# Changing an antibody against an oxidative damage protection protein

The target is an oxidative damage protection protein from Gemmatimonadota, possibly one domain of it.

Target sequence: MSDVTCVRCSQTRERMAAPPFRNALGDRIFDSICRTCWTEWLQHQTAVINHYGLDLRDPRAREFLTSQTETFLFGQPQS

Starting antibody Fv, numbered sequentially along each chain: VH: QVQLVQSGAEVKKPGASVKVSCKASGYTFTESPLHWVRQAPGQGLEWIGKIFPLLDKKHFNQKFEDRATLTVDRSTSTVYMELSSLRSEDTAVYYCAKLELFEPDYWGQGTTVTVSS VL: DIQMTQSPSSLSASVGDRVTITCRTSGNDKYSLAWYQQKPGKAPKLLIYNAKTLADAVPSRFSGSGSGTDYTLTISSLQPEDFATYYCQHEYGPLVTFGGGTKVEIK

A model of the two together, with the target as the first chain:
């Protein structure tokens, strides 16, 4: 597996095996986030779903979760 | 600069209802849950419920589910908590709080509700 | 429903003592276990979130540990300003529960 210089942790670490989503965000994450930081997000994501009471059948809840993903990985909130 | 400003103290008789407001500022109101927590004199903290304004999603402590109502006014960034069928044991300080998962909490100043005959 | 058992309900200790407060949950493992400090007449203040992460501006003498169902708040060297009541808080799914509290009295 190739490495990536991760924009979140600033270290050169193992790349993810594949983009996590089939869209521009998925490509951005794949190109710039290491496997370690993605794994941390997955652990964090469960807490976010519970804290906000998200029902992922609701498109607006999915949109919110996407915003939280971007903030966690890139530090760029929608505000 | 997050601020949560609550409405003033209330005195109620048993059987009445109370509606406490919490006006939020300093952040994007719709994108954070607001919680209600109460504390009876000399007692611990008791979670009442929360509302996530973006999705109008509400969750309650089972104890309060039949008596508590949470609503929002997005135009004024205000959450309301209404508690009905009041009893003397509902006498408490009621806090609204922006409880964060990974960031500092913010708490309102508290609203004293006294239920007496 | 999730239950939180916090112990002890009160304790007395001297300045400089190591103080340990425990919290046991009856629910599923959750990463959102938090500890709060409350002084008389004031709203609670967050000390620890995610079981072990210090909140901003909290002195390093406070630490959190534990996992699963058992969690501990430790004050390594008690200071006079640490007189307060301490609460654990847990999120289980979308629901929140506070522990019963531990009143810490300074001798």
């Amino acid at each position: 597996m190739s490495d990536v210089t991760c924009v979140r942790c600033s270290q050169t670490r193992e790349r993810m095996a594949a983009p996590p989503f089939r869209n521009a965000l998925g490509d951005r994450i794949f190109d710039s986030i290491c496997r370690t930081c993605w794994t941390e997000w997955l652990q964090h994501q469960t807490a976010v779903i519970n804290h906000y009471g998200l029902d992922l059948r609701d498109p607006r809840a999915r949109e919110f979760l996407t915003s939280q993903t971007e903030t966690f990985l890139f530090g760029q909130p929608q505000s | 600069q997050v601020q949560l400003v609550q409405s003033g103290a209330e005195v109620k008789k048993p059987g009445a209802s109370v509606k406490v407001s919490c006006k939020a500022s300093g952040y994007t109101f719709t994108e954070s849950p607001l919680h209600w927590v109460r504390q009876a004199p000399g007692q611990g903290l008791e979670w009442i419920g929360k509302i996530f304004p973006l999705l109008d999603k509400k969750h309650f402590n089972q104890k309060f589910e039949d008596r508590a109502t949470l609503t929002v006014d997005r135009s004024t960034s205000t959450v309301y908590m209404e508690l009905s069928s009041l009893r003397s044991e509902d006498t408490a300080v009621y806090y609204c709080a922006k409880l964060e998962l990974f960031e500092p909490d913010y708490w309102g100043q508290g609203t004293t509700v006294t239920v007496s005959s | 429903d999730i239950q939180m058992t916090q112990s002890p309900s009160s304790l007395s200790a001297s300045v400089g003592d190591r103080v340990t407060i425990t919290c046991r949950t009856s629910g599923n493992d959750k990463y959102s276990l938090a500890w709060y400090q409350q002084k008389p007449g004031k709203a609670p203040k967050l000390l620890i979130y995610n079981a072990k992460t210090l909140a901003d501006a909290v002195p390093s003498r406070f630490s959190g540990s534990g996992s699963g169902t058992d969690y501990t708040l430790t004050i390594s060297s008690l200071q006079p300003e640490d007189f307060a009541t301490y609460y654990c808080q847990h999120e289980y799914g979308p629901l929140v529960t506070f522990g019963g509290g531990t009143k810490v009295e300074i001798k």

Every structure and outcome here is a computed prediction, with nothing measured in a lab.

## Heavy-chain F52V

Does heavy-chain F52V cost us any predicted binding? Yes, binding drops. The change swaps an aromatic ring in CDR-H2 for a small branched side chain. Neither design can be placed reliably on the target, so contacts cannot tell us why. We keep the starting design.

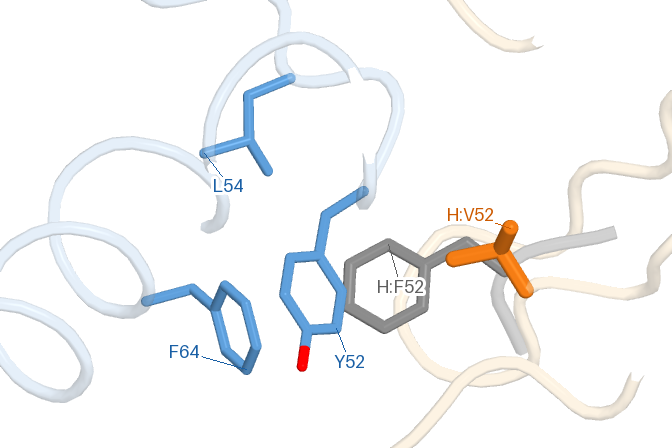
Heavy-chain F52V near target Tyr52, Leu54 and Phe64, with the old side chain gray, the new one orange and target residues blue. Each close-up shows one of several predicted models, with close polar atoms joined by dashes; the discussion ignores those that don't recur across predictions.

## Heavy-chain S32D, L99F and L101F

True or false: heavy-chain S32D, L99F and L101F strengthen binding. False; predicted binding weakens. CDR-H1 gains a charge and CDR-H3 two rings, but the placement remains too uncertain to explain the loss. The starting design stays.

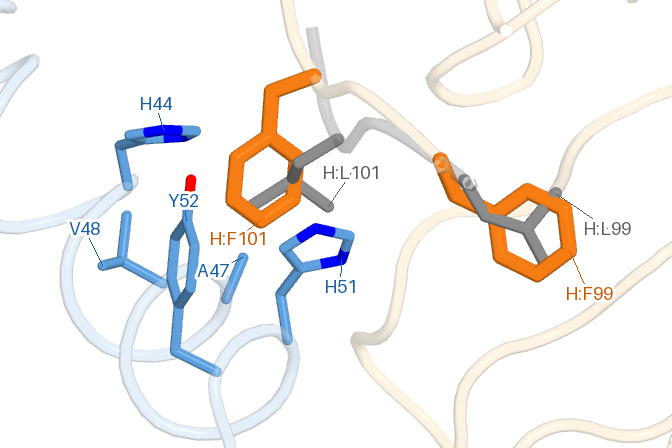
Heavy-chain L99F and L101F near target His44, Ala47, Val48, His51 and Tyr52.

## Heavy-chain L101Q

Weaker or stronger: the antibody with heavy-chain L101Q? Neither; predicted binding is about the same. With no dependable pose for either design, this polar replacement says little about what the position needs, and we leave it behind.

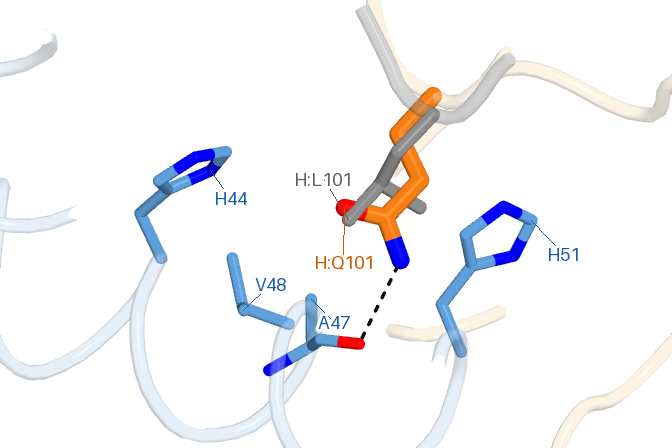
Heavy-chain L101Q near target His44, Ala47, Val48 and His51.

## Heavy-chain E31H

Does heavy-chain E31H leave binding unchanged? No, predicted binding goes up. The antibody now settles into a confident pose, with His31 of CDR-H1 against target Phe64. A ring plausibly suits that aromatic neighbor better than glutamate's negative charge. This variant becomes the current lead.

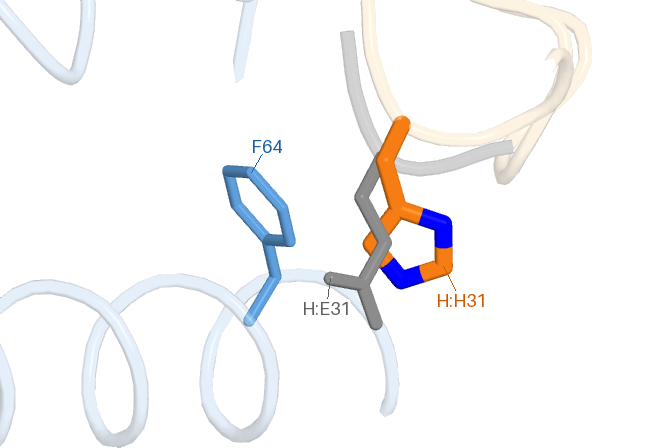
Heavy-chain E31H beside target Phe64.

## Heavy-chain F52L and L55I, light-chain G93W

Do heavy-chain F52L and L55I with light-chain G93W cost us anything? Yes, predicted binding falls sharply. In the current lead, heavy-chain Phe52 rests on target Tyr52, Leu54 and Phe64, and heavy-chain Leu55 on target Arg60 and Ala61. Light-chain Gly93, in CDR-L3, grazes target Asn50.

The variant has no reliable pose. Losing the ring or crowding the glycine's site could be responsible, but we cannot separate the changes. None is kept.

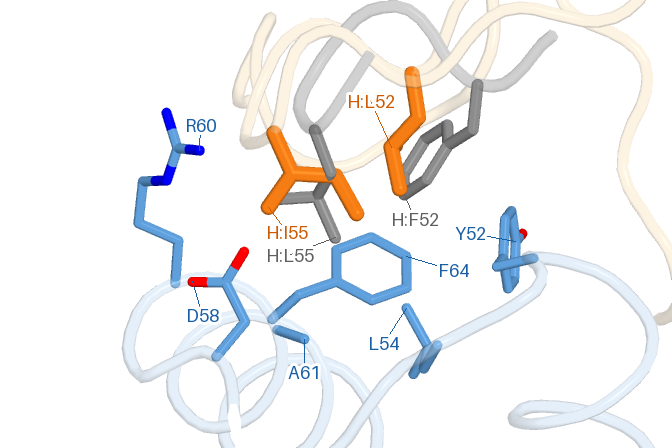
Heavy-chain F52L and L55I near target Tyr52, Leu54, Arg60, Ala61 and Phe64.

## Heavy-chain L55W and L99M

True or false: heavy-chain L55W and L99M improve binding. False; the prediction is weaker. Heavy-chain Leu55 had fitted against target Arg60 and Ala61, while the backbone of heavy-chain Leu99 hydrogen-bonded to target His51. The pose is now uncertain. Tryptophan may be too bulky, though methionine could also contribute. The current lead stands.

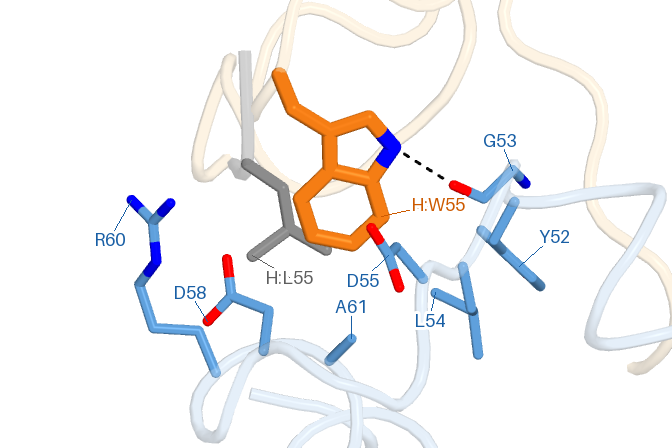
Heavy-chain L55W near target Leu54, Asp58, Arg60 and Ala61.

## Heavy-chain P33L, light-chain E91L

Weaker or stronger: heavy-chain P33L with light-chain E91L? Stronger, by prediction. Heavy-chain Leu33 touches target His51 and Tyr52, as proline did. Light-chain Leu91 still lies against target His51 but gives up glutamate's hydrogen bond to it. Meanwhile, heavy-chain Glu100 gains a hydrogen bond to target Tyr52.

Nonpolar cover around these rings may be worth more than the lost bond, though neither change is tested alone. Both carry forward.

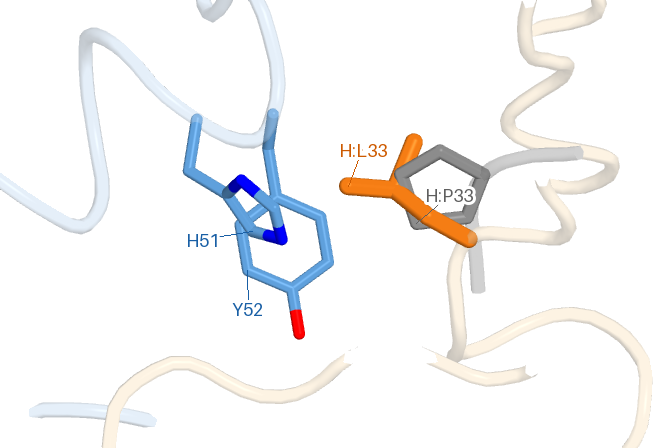
Heavy-chain P33L beside target His51 and Tyr52.

## Heavy-chain P104R, light-chain D29E

Do heavy-chain P104R and light-chain D29E leave binding unchanged? No, predicted binding rises. Neither position, in CDR-H3 and CDR-L1 respectively, touches the target steadily before or after. Elsewhere, heavy-chain Leu101 meets target Tyr52, the light-chain Gly93 backbone bonds to target His51, and heavy-chain Leu33 leaves that histidine. The effect is presumably indirect, perhaps through loop shape. Both changes join the current lead.

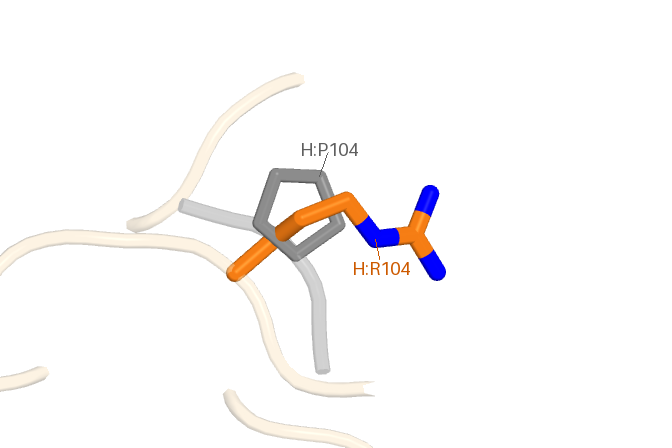
Heavy-chain P104R, with the old binder laid onto the new pose and no target residue close enough to draw.

## Heavy-chain F102Y, light-chain K52Y and Y92L

Does heavy-chain F102Y with light-chain K52Y and Y92L cost us binding? No, the predicted gain is large. Heavy-chain Phe102 lay against target His44, Val48 and Phe72. Tyrosine, with its added hydroxyl, instead hydrogen-bonds to target His44, touches Thr71 and makes a backbone hydrogen bond with Gln76.

Light-chain Tyr92 had no steady contact, whereas leucine nestles against target His44, Ala47, Val48 and His51, seemingly a good fit for that helix face. Light-chain position 52, in CDR-L2, makes no steady contact either way.

Nearby, heavy-chain Leu101 leaves target Ala47 and Val48, and heavy-chain Lys50 trades packing on target His51 for a hydrogen bond. Heavy-chain Leu33 regains that histidine, and heavy-chain Lys57 reaches target Gly53. No single change can claim the gain, and all three carry forward.

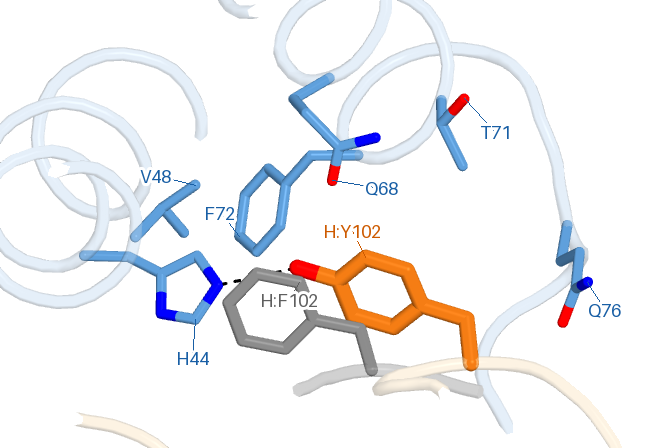
Heavy-chain F102Y among target His44, Val48, Gln68, Thr71, Phe72 and Gln76.

## Heavy-chain F52I, L54V and L101P

True or false: heavy-chain F52I, L54V and L101P strengthen binding. False; predicted binding is far weaker, and the pose becomes unreliable. Heavy-chain Phe52 and Leu54 had both covered target Phe64, with the Leu54 backbone bonding to target Arg60, while heavy-chain Leu101 touched target His51.

Every variant so far that shrinks heavy-chain Phe52 has fared worse, suggesting its ring matters, although proline could also distort CDR-H3 here. We keep the current lead.

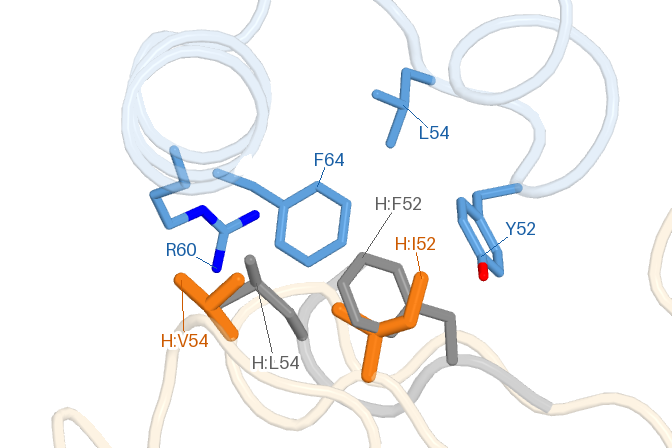
Heavy-chain F52I and L54V near target Tyr52, Leu54, Arg60 and Phe64.

## Heavy-chain K50Y, light-chain K30R

Weaker or stronger: heavy-chain K50Y with light-chain K30R? Much weaker, in the prediction. Heavy-chain Lys50 hydrogen-bonded to both the backbone and side chain of target His51; tyrosine holds no steady contact. Light-chain Lys30 formed a salt bridge with target Glu40; arginine, despite the same charge, only brushes target Asn50.

The pose shifts, and new contacts, including a salt bridge from heavy-chain Asp56 to target Arg60, apparently fail to compensate. Both lysines stay.

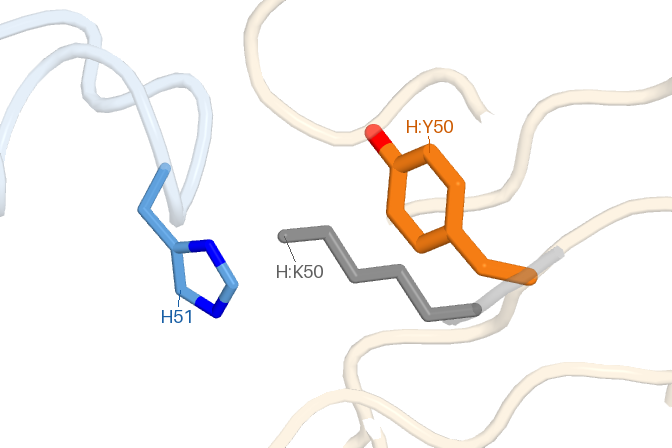
Heavy-chain K50Y near target His51.

## Heavy-chain L54Y and L101T

Do heavy-chain L54Y and L101T leave binding unchanged? No, predicted binding drops steeply. Heavy-chain Tyr54 keeps the backbone bond to target Arg60 but leans on that arginine instead of target Phe64. Heavy-chain Thr101 loses leucine's contact with target His51, and heavy-chain Phe52 and Leu55 both leave target Leu54. Thinner nonpolar packing is a likely cause, and neither change is kept.

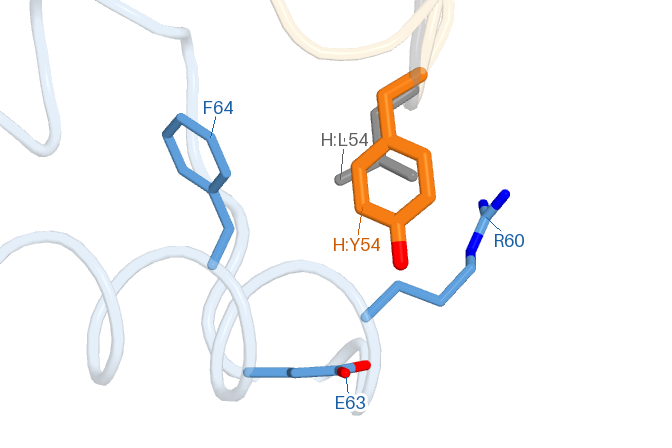
Heavy-chain L54Y near target Arg60, Glu63 and Phe64.

## Heavy-chain L101E, light-chain L92Y

Does heavy-chain L101E with light-chain L92Y cost us anything? Yes, a great deal of predicted binding. Both leucines touched target His51, and light-chain Leu92 also covered target His44, Ala47 and Val48. Neither replacement makes steady contact. In CDR-L1, light-chain Lys30 loses its salt bridge to target Glu40, and light-chain Tyr31 its hydrogen bonds to target Arg8 and Glu40. The current lead is unchanged.

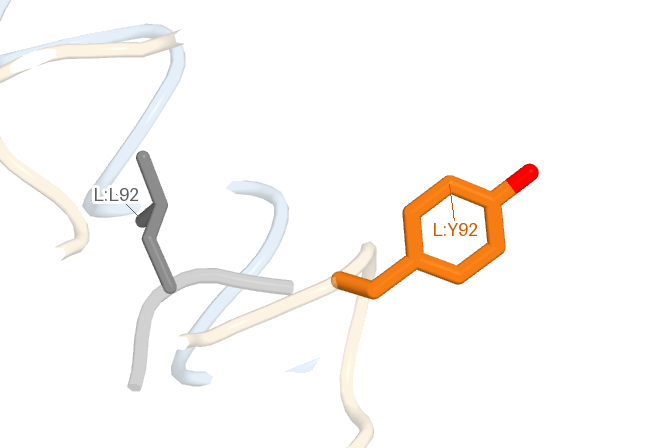
Light-chain L92Y, with the old binder laid onto the new pose and no target residue close enough to draw.

## Heavy-chain L101E, light-chain L92F

True or false: heavy-chain L101E with light-chain L92F improves binding. False; predicted binding is again far weaker. Heavy-chain Glu101 now touches and hydrogen-bonds to target His44, but light-chain Phe92 loses leucine's contacts, and the salt bridge to target Glu40 breaks again.

An aromatic ring seems a poor fit at light-chain 92, with or without a hydroxyl. Both variants share heavy-chain L101E, however, so the glutamate may account for the loss too. We keep both leucines.

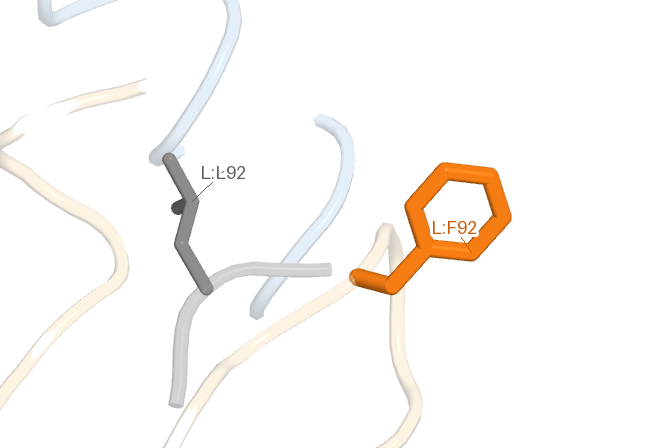
Light-chain L92F, with the old binder laid onto the new pose and no target residue close enough to draw.

## Light-chain G93D

Weaker or stronger: the antibody with light-chain G93D? Far weaker, as modelled. Glycine's backbone hydrogen-bonded to target His51, whereas aspartate merely skims target Asn50. The pose shifts: heavy-chain Leu99 gains a backbone bond to target His51, but heavy-chain Lys50 loses a bond there and heavy-chain Leu54 loses its bond to target Arg60.

This change stands alone, so the loss belongs to it. The loop probably needs glycine's small size or flexibility, which would also fit the earlier tryptophan result. Glycine stays.

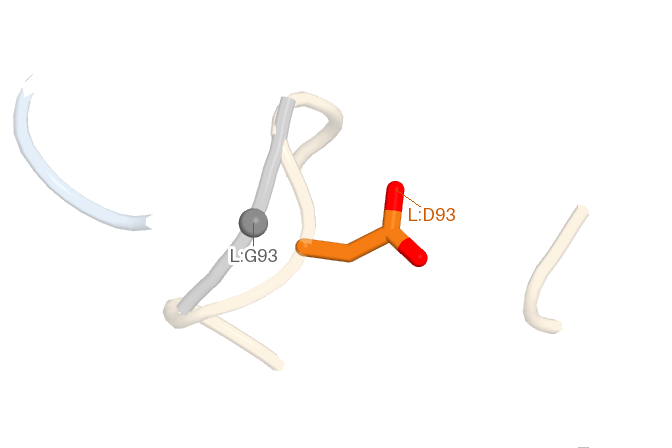
Light-chain G93D, with the old binder laid onto the new pose and no target residue close enough to draw.

## What this target wants

The best design carries heavy-chain E31H, P33L, F102Y and P104R, with light-chain D29E, K52Y, E91L and Y92L. It has a confident pose and far better predicted binding than the start.

Final sequence: VH: QVQLVQSGAEVKKPGASVKVSCKASGYTFTHSLLHWVRQAPGQGLEWIGKIFPLLDKKHFNQKFEDRATLTVDRSTSTVYMELSSLRSEDTAVYYCAKLELYERDYWGQGTTVTVSS VL: DIQMTQSPSSLSASVGDRVTITCRTSGNEKYSLAWYQQKPGKAPKLLIYNAYTLADAVPSRFSGSGSGTDYTLTISSLQPEDFATYYCQHLLGPLVTFGGGTKVEIK

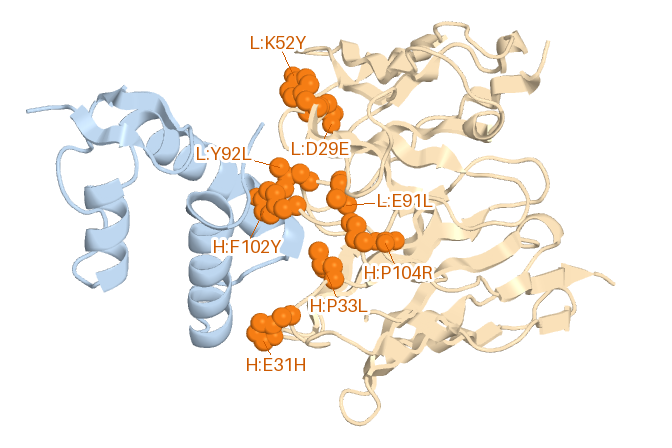
The whole final complex, with the target pale blue, the binder pale orange and side chains that differ from the start as orange spheres.

The predictions favor surrounding target His51 and its helix with leucines at heavy-chain 33 and 101 and light-chain 91 and 92, backed by hydrogen bonds from heavy-chain Lys50 and the light-chain Gly93 backbone. Around target Tyr52, Leu54, Ala61 and Phe64, they favor rings at heavy-chain 31 and 52 and leucines at heavy-chain 54 and 55. Polar partners complete the modelled interface: heavy-chain Glu100 for target Tyr52, heavy-chain Tyr102 for target His44, and light-chain Lys30 and Tyr31 for target Glu40.

The predictions argue most directly against aspartate at light-chain 93 and against shrinking heavy-chain Phe52. Less certainly, because the changes came in groups, they discourage aromatic rings at light-chain 92 and heavy-chain 50, 54 and 55, and polar residues or proline at heavy-chain 101 once the interface has formed.